# Tuning an antibody Fv against a Chryseobacterium acyl carrier protein

Target, acyl carrier protein from Chryseobacterium: MENNNPFLKVSDIKDLIRHLSDELNKRDDAEVVEFEVDLYWNIMDEELYNPYDEPGGFTMGSLTEDWEFLQKVVMGERQMIDYDLYKLASILKFLGKSNIIQKE

Starting Fv, with heavy (HC) and light (LC) chains each numbered sequentially: VH: QVQLVQSGAEVKKPGASVKVSCKASGYTFTKFGMHWVRQAPGQGLEWMGRINAKLGLTKYAPRLQDRVTMTRDTSTSTVYMELSSLRSEDTAVYYCARIWLSGGDYNDYWGQGTTVTVSS VL: DVVMTQSPLSLPVTLGQPASISCKSSQSLLSSSGITWLNWFQQRPGQSPRRLIYEGSNRDSGVPDRFSGSGSGTDFTLKISRVEAEDVGVYYCMQTYLTPYTFGQGTRLEIK

Folding the sequences together gives this model.
Amino acid sequence: MENNNPFLKVSDIKDLIRHLSDELNKRDDAEVVEFEVDLYWNIMDEELYNPYDEPGGFTMGSLTEDWEFLQKVVMGERQMIDYDLYKLASILKFLGKSNIIQKE
Amino acid sequence: QVQLVQSGAEVKKPGASVKVSCKASGYTFTKFGMHWVRQAPGQGLEWMGRINAKLGLTKYAPRLQDRVTMTRDTSTSTVYMELSSLRSEDTAVYYCARIWLSGGDYNDYWGQGTTVTVSS
Amino acid sequence: DVVMTQSPLSLPVTLGQPASISCKSSQSLLSSSGITWLNWFQQRPGQSPRRLIYEGSNRDSGVPDRFSGSGSGTDFTLKISRVEAEDVGVYYCMQTYLTPYTFGQGTRLEIK
């Protein structure tokens, strides 16, 4: 039996998140990052990982909506669910474009 | 048994402030947020805001944001709501409530309500 | 702010008959995660509110199965299949899609 698929260890994901937290801790807790943009395009989930065909269409996401729903978890109003990882990914991509870790 | 026990009724004059307490018991206080909801006599419910019990993070309704302050004391498992610059239209019953928004894991629980009367 | 509009505001019902309460939101309450952020509350005379329905259609633990919620998007309905004397009170829909969270005006259910 042959297994060639790469994998992610959950412990390594935890370590990566800790590193991100350490980098953010270098900034002032009162610092804010403005949503200078809001709407963004998504490739539909069923097409996202198919590199052989052009996507059939796009959906529209909202950074402020994503943040609003993630804040419900932070505020202790609900449990995090798998779909929140999609929302967190959109926020992290926005932060990457904002140079939050490395100011230039 | 989850319980939210609020402080007693208050009578205030216009321009004063009121601070209502809500003591929680029967659950892990820091796991949940707390909401404040008020109800004027004969009227419906109005959401005032919420507080994260663990970190004290708050979100207020915009029309009250300049007059309301919510705090908590984790050592006594108590949440506080303070409303300043009171007006007659602030006369209401004030409730604290633990409300779980998504999933069937936790029922809601409400305090018994605190009547605040604002009159000259 | 998301405006929640209930109808009727007053609902006299004969014991044992069904009751239906409508709630409309000024925008969709269906999030991209597939959750409908609509709740129904009951407030019996002289008591604090109690949630009956979460996510548009799910009963909380301990809520009788004569209560049901339905609808999606902007139009929601709470139904009581056979009204009992203990069902007297005011019923509120509440959206938790966006802060500030908002309630409908309330529907007063009475036994005629």

All structures and binding effects here come from computation rather than experiment.

## Round 1

Problem: Where does HC W100N land relative to the starting design?

Solution: Far below it in predicted binding. In CDR-H3, HC Trp100 lies against target Glu77, Arg78 and Gln79. The variant cannot be placed reliably, but a small, polar asparagine probably cannot cover this loop as the indole does.

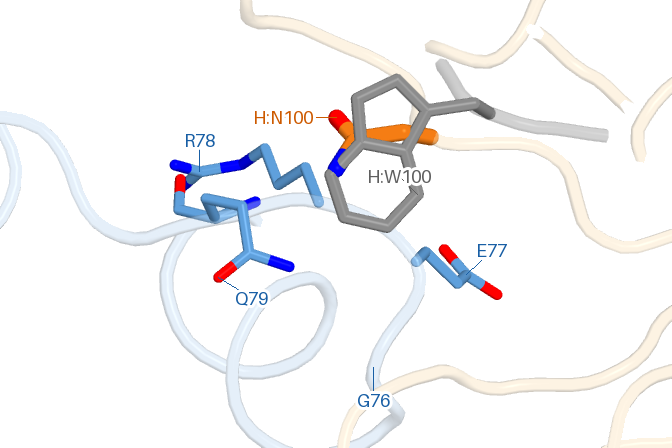
HC W100N, with the old side chain gray, the new one orange and target Gly76 through Gln79 blue. Here and below, any dashes link polar atoms that lie close in one sampled model; a bond that most other predictions lack is treated as absent in the text.

## Round 2

Problem: Does HC G33T weaken or strengthen predicted binding?

Solution: It weakens it. HC Gly33 in CDR-H1 shares a backbone hydrogen bond with target Gly76. Threonine's contacts are uncertain, though its branched side chain may obstruct that close approach.

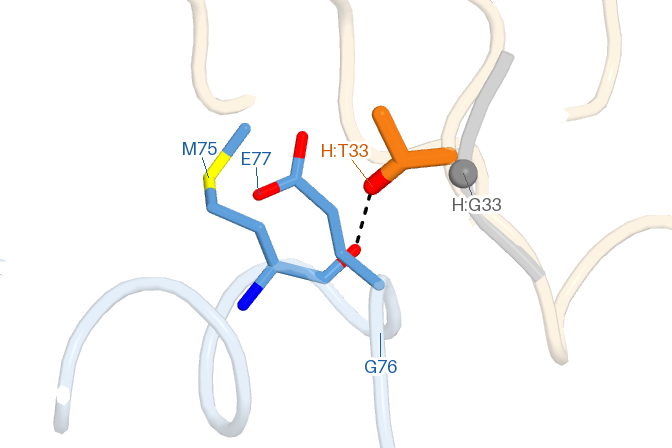
HC G33T beside target Met75, Gly76 and Glu77.

## Round 3

Problem: You need a binder at least as good as the start. Does LC S33E clear that bar?

Solution: Yes, it is predicted to surpass it, and becomes the current lead. Like the serine, this CDR-L1 glutamate rests against target Tyr83, but it adds a salt bridge to target Lys87. Its longer reach and complementary charge likely explain the gain.

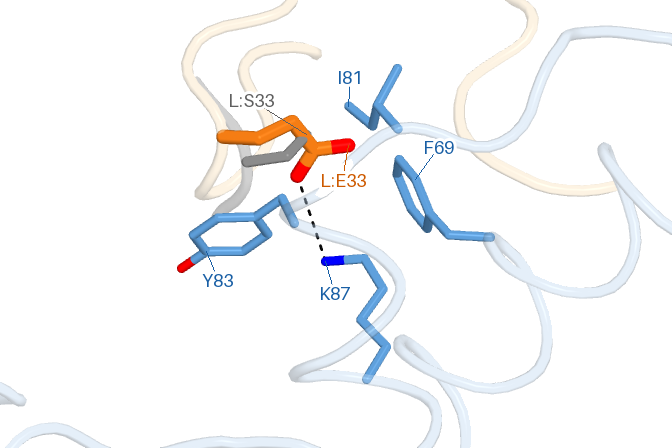
LC S33E with target Phe69, Ile81, Tyr83 and Lys87.

## Round 4

Problem: How does HC L101I affect the current lead's affinity?

Solution: Predicted affinity falls sharply. HC Leu101 in CDR-H3 contacts target Lys72 and Glu77, bonding backbone to backbone with the latter. No dependable pose emerges for isoleucine, whose branch next to the main chain may disturb this fit.

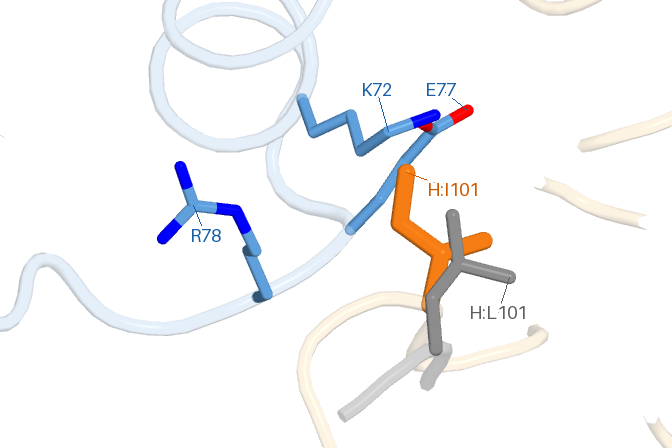
HC L101I overlaid on the earlier pose, with target Lys72, Glu77 and Arg78.

## Round 5

Problem: Where does LC S31Y land relative to the current lead?

Solution: Far below it, by prediction. LC Ser31 in CDR-L1 sits against target Phe69. An aromatic partner might seem attractive, but there may be no room for a ring; the variant's placement is too uncertain to tell.

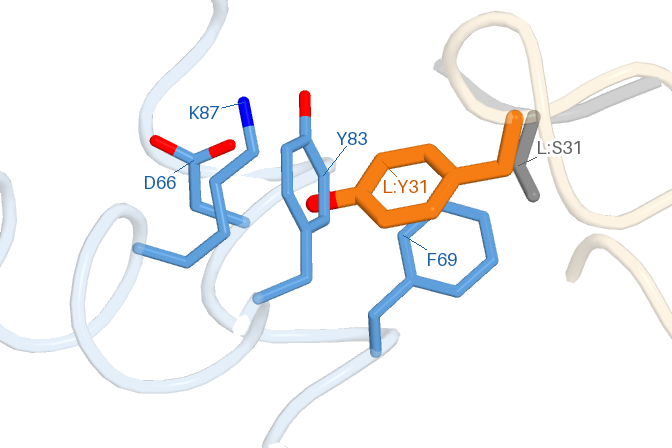
LC S31Y among target Asp66, Phe69, Tyr83 and Lys87.

## Round 6

Problem: Does HC W100E weaken or strengthen binding?

Solution: It greatly weakens modelled binding. In the lead, HC Trp100 spans target Gly76 through Gln79. Glutamate could in principle pair with target Arg78, yet yields no trustworthy pose. As with asparagine, losing the broad ring is the likely cost.

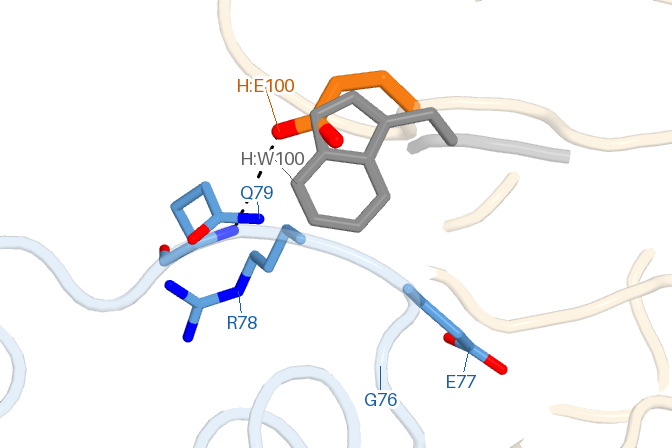
HC W100E facing target Gly76 through Gln79.

## Round 7

Problem: Is LC I35K at least as good as the current lead?

Solution: No, it is predicted to fall far short. LC Ile35 in CDR-L1 only grazes target Ile81, and the lysine variant has no reliable placement. The contacts do not explain so large a loss.

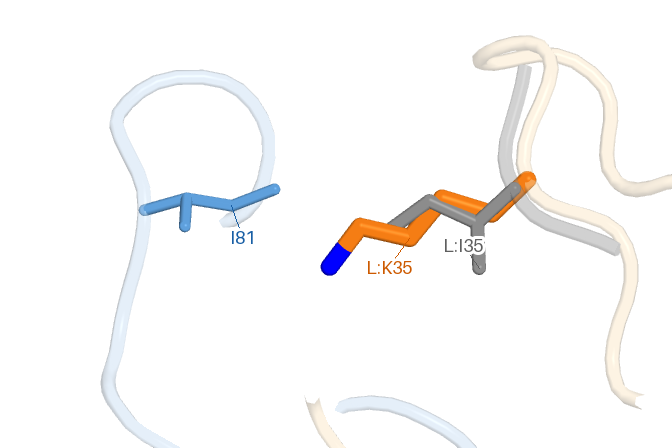
LC I35K overlaid on the earlier pose, near target Ile81.

## Round 8

Problem: What does HC G33L do to affinity?

Solution: Computed affinity drops steeply. The lead's HC Gly33 hydrogen-bonds to the backbones of target Met75 and Gly76. Leucine's arrangement is unresolved, but like threonine it probably holds the main chains apart.

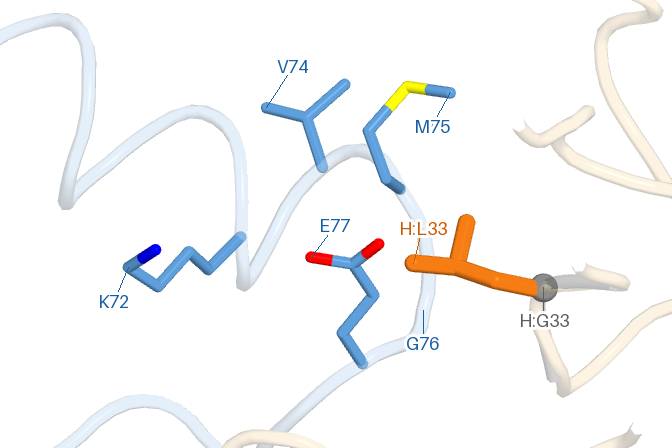
HC G33L overlaid on the earlier pose, with target Met75, Gly76 and Glu77.

## Round 9

Problem: Where does HC F32P rank against the current lead?

Solution: Far below it in predicted binding. HC Phe32 merely brushes target Met75 and Gly76, so lost contact explains little. Proline might distort CDR-H1 beside HC Gly33, though there is no dependable pose to confirm this.

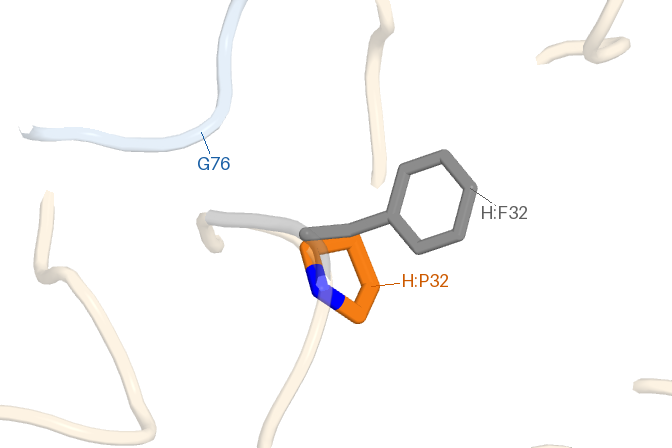
HC F32P near target Gly76.

## Round 10

Problem: Does HC L101Y weaken or strengthen binding?

Solution: It weakens predicted binding. Tyrosine keeps the backbone hydrogen bond to target Glu77 but loses leucine's packing against target Lys72 and Glu77. Together with the isoleucine result, this suggests that leucine's particular shape matters.

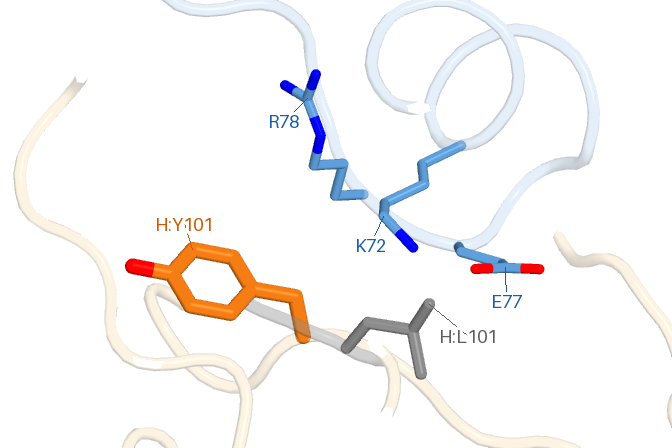
HC L101Y with target Lys72, Glu77 and Arg78.

## Round 11

Problem: Does HC N52S meet the bar set by the current lead?

Solution: Yes, it exceeds it in predicted binding and is carried forward. HC Asn52 in CDR-H2 touches target Met75 and hydrogen-bonds to the backbone of target Val74. Serine keeps only the methionine contact. Losing a bond does not explain a gain, but the smaller residue may fit more easily against this helix end.

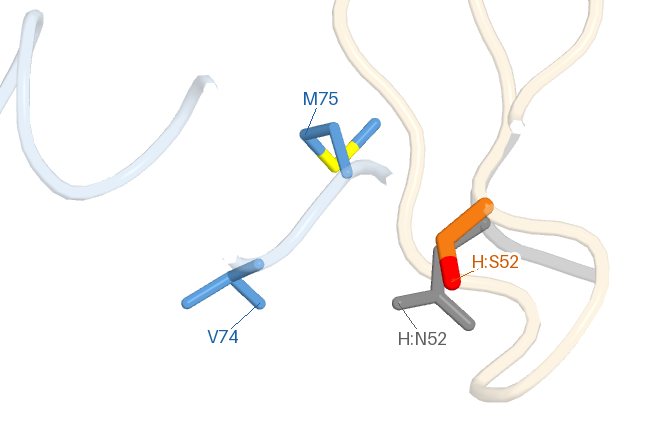
HC N52S beside target Val74 and Met75.

## Round 12

Problem: How does HC R50I+S102T affect affinity?

Solution: Predicted affinity increases, and both mutations join the current lead. HC Arg50 in CDR-H2 forms a salt bridge with target Glu77 but lies near the like charge of target Lys72. Isoleucine gives up both interactions while still packing against target Met75 and Glu77. In CDR-H3, HC Ser102 skims target Glu77 through Gln79, and threonine skims only Arg78.

Elsewhere, HC Lys59 gains contact with target Gln71, while HC His35 loses contact with target Glu77. Relief of charge repulsion is plausible, but neither mutation can be credited alone.

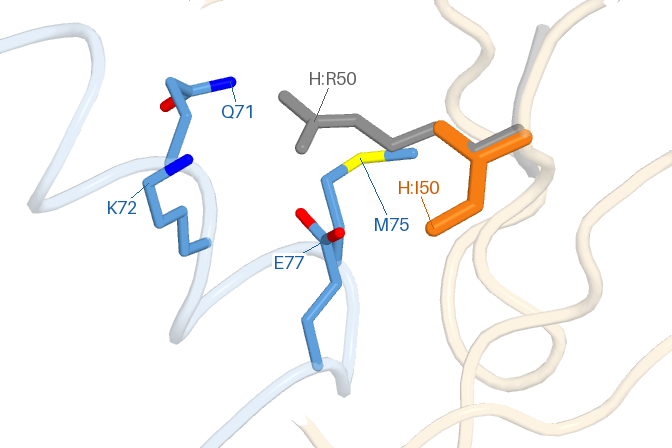
HC R50I among target Gln71, Lys72, Met75 and Glu77.

## Round 13

Problem: Where does HC I50R + LC Y97L land relative to the current lead?

Solution: Far below it, by prediction. Arginine recovers its salt bridge to target Glu77, along with its proximity to target Lys72. In CDR-L3, leucine keeps the backbone bond to target Lys72 but loses tyrosine's hydrogen bond to target Glu65 and its packing against Glu65 and Phe69.

Among other shifts, HC His35 regains target Glu77, while HC Lys59 loses target Glu68 and Gln71. Renewed repulsion and lost aromatic contact may both contribute.

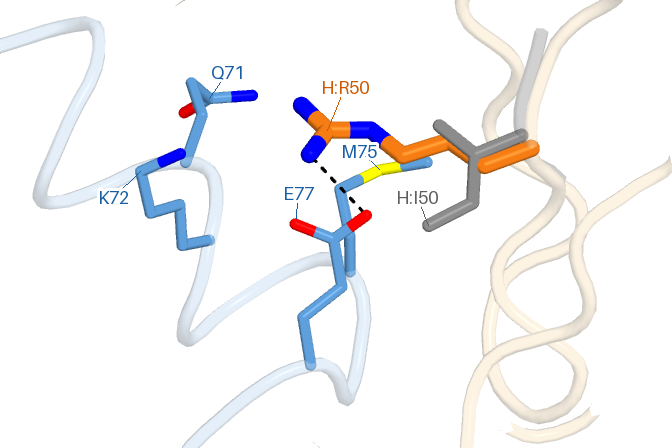
HC I50R among target Gln71, Lys72, Met75 and Glu77.

## Round 14

Problem: Does HC G33E weaken or strengthen binding?

Solution: It severely weakens computed binding and leaves no credible pose. Threonine, leucine and glutamate differ in chemistry yet all lose, suggesting that glycine's backbone bonds to target Met75 and Gly76 leave little room for a side chain.

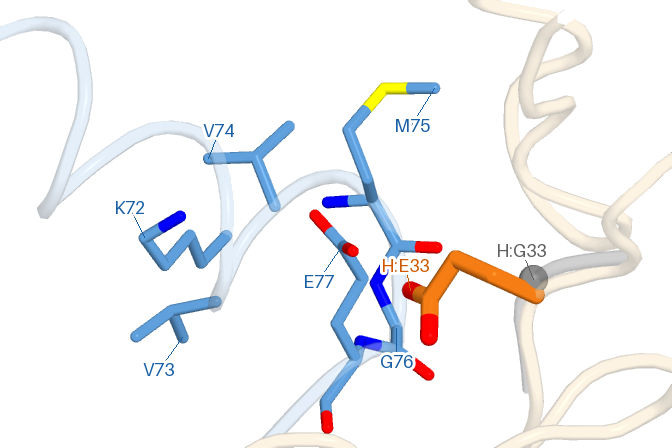
HC G33E overlaid on the earlier pose, with target Lys72 through Glu77.

## Round 15

Problem: Is HC T58Y at least as good as the current lead?

Solution: Yes, it roughly matches it in predicted binding, but is not carried forward. Either residue at this CDR-H2 position only grazes target Met75, so the ring probably adds little.

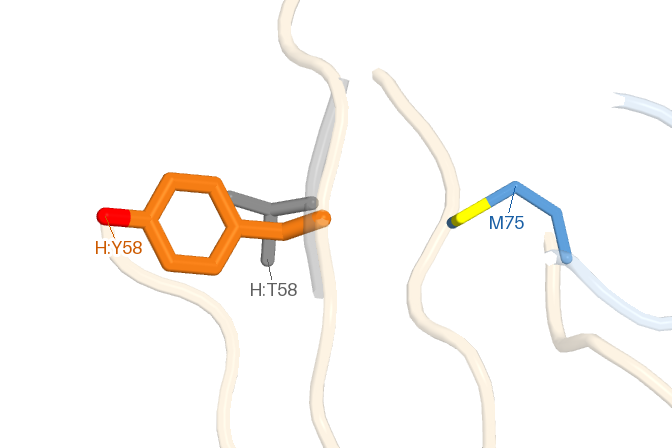
HC T58Y near target Met75.

## What the target wants

The best design carries HC R50I+N52S+S102T and LC S33E: VH: QVQLVQSGAEVKKPGASVKVSCKASGYTFTKFGMHWVRQAPGQGLEWMGIISAKLGLTKYAPRLQDRVTMTRDTSTSTVYMELSSLRSEDTAVYYCARIWLTGGDYNDYWGQGTTVTVSS VL: DVVMTQSPLSLPVTLGQPASISCKSSQSLLSSEGITWLNWFQQRPGQSPRRLIYEGSNRDSGVPDRFSGSGSGTDFTLKISRVEAEDVGVYYCMQTYLTPYTFGQGTRLEIK

It is predicted to bind far better than the start, with moderate confidence in the modelled interface.

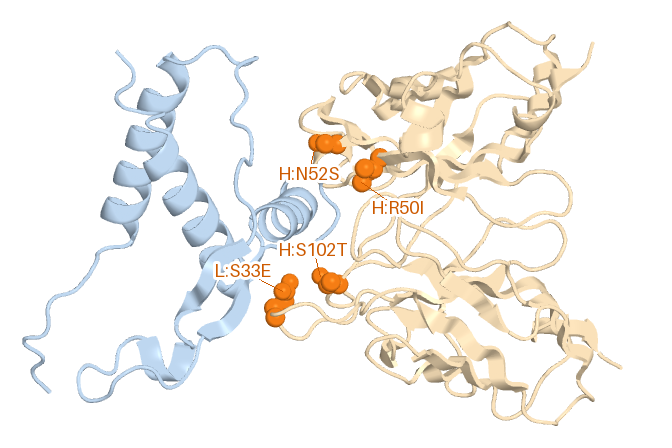
The final complex, with the target pale blue, the binder pale orange and the mutated side chains as orange spheres.

Along target Met75 through Gln79, the predictions favor close backbone pairing and well-fitted packing: glycine at HC 33, tryptophan at HC 100 and leucine at HC 101. Around target Met75, they favor a small serine at HC 52 and an uncharged isoleucine at HC 50, the latter assessed only alongside HC Thr102.

On the target's helices, they favor an acidic LC Glu33 opposite target Lys87 and a small LC Ser31 against target Phe69. The best model also keeps aromatic LC Trp37 and Tyr97 on that phenylalanine, with hydrogen bonds from LC Thr99 to target Glu68 and from LC Tyr101 to target Lys72 and Glu77.

The predictions disfavor added bulk at HC 33 or LC 31, smaller polar residues at HC 100, reshaping HC Leu101, proline at HC 32 and lysine at LC 35.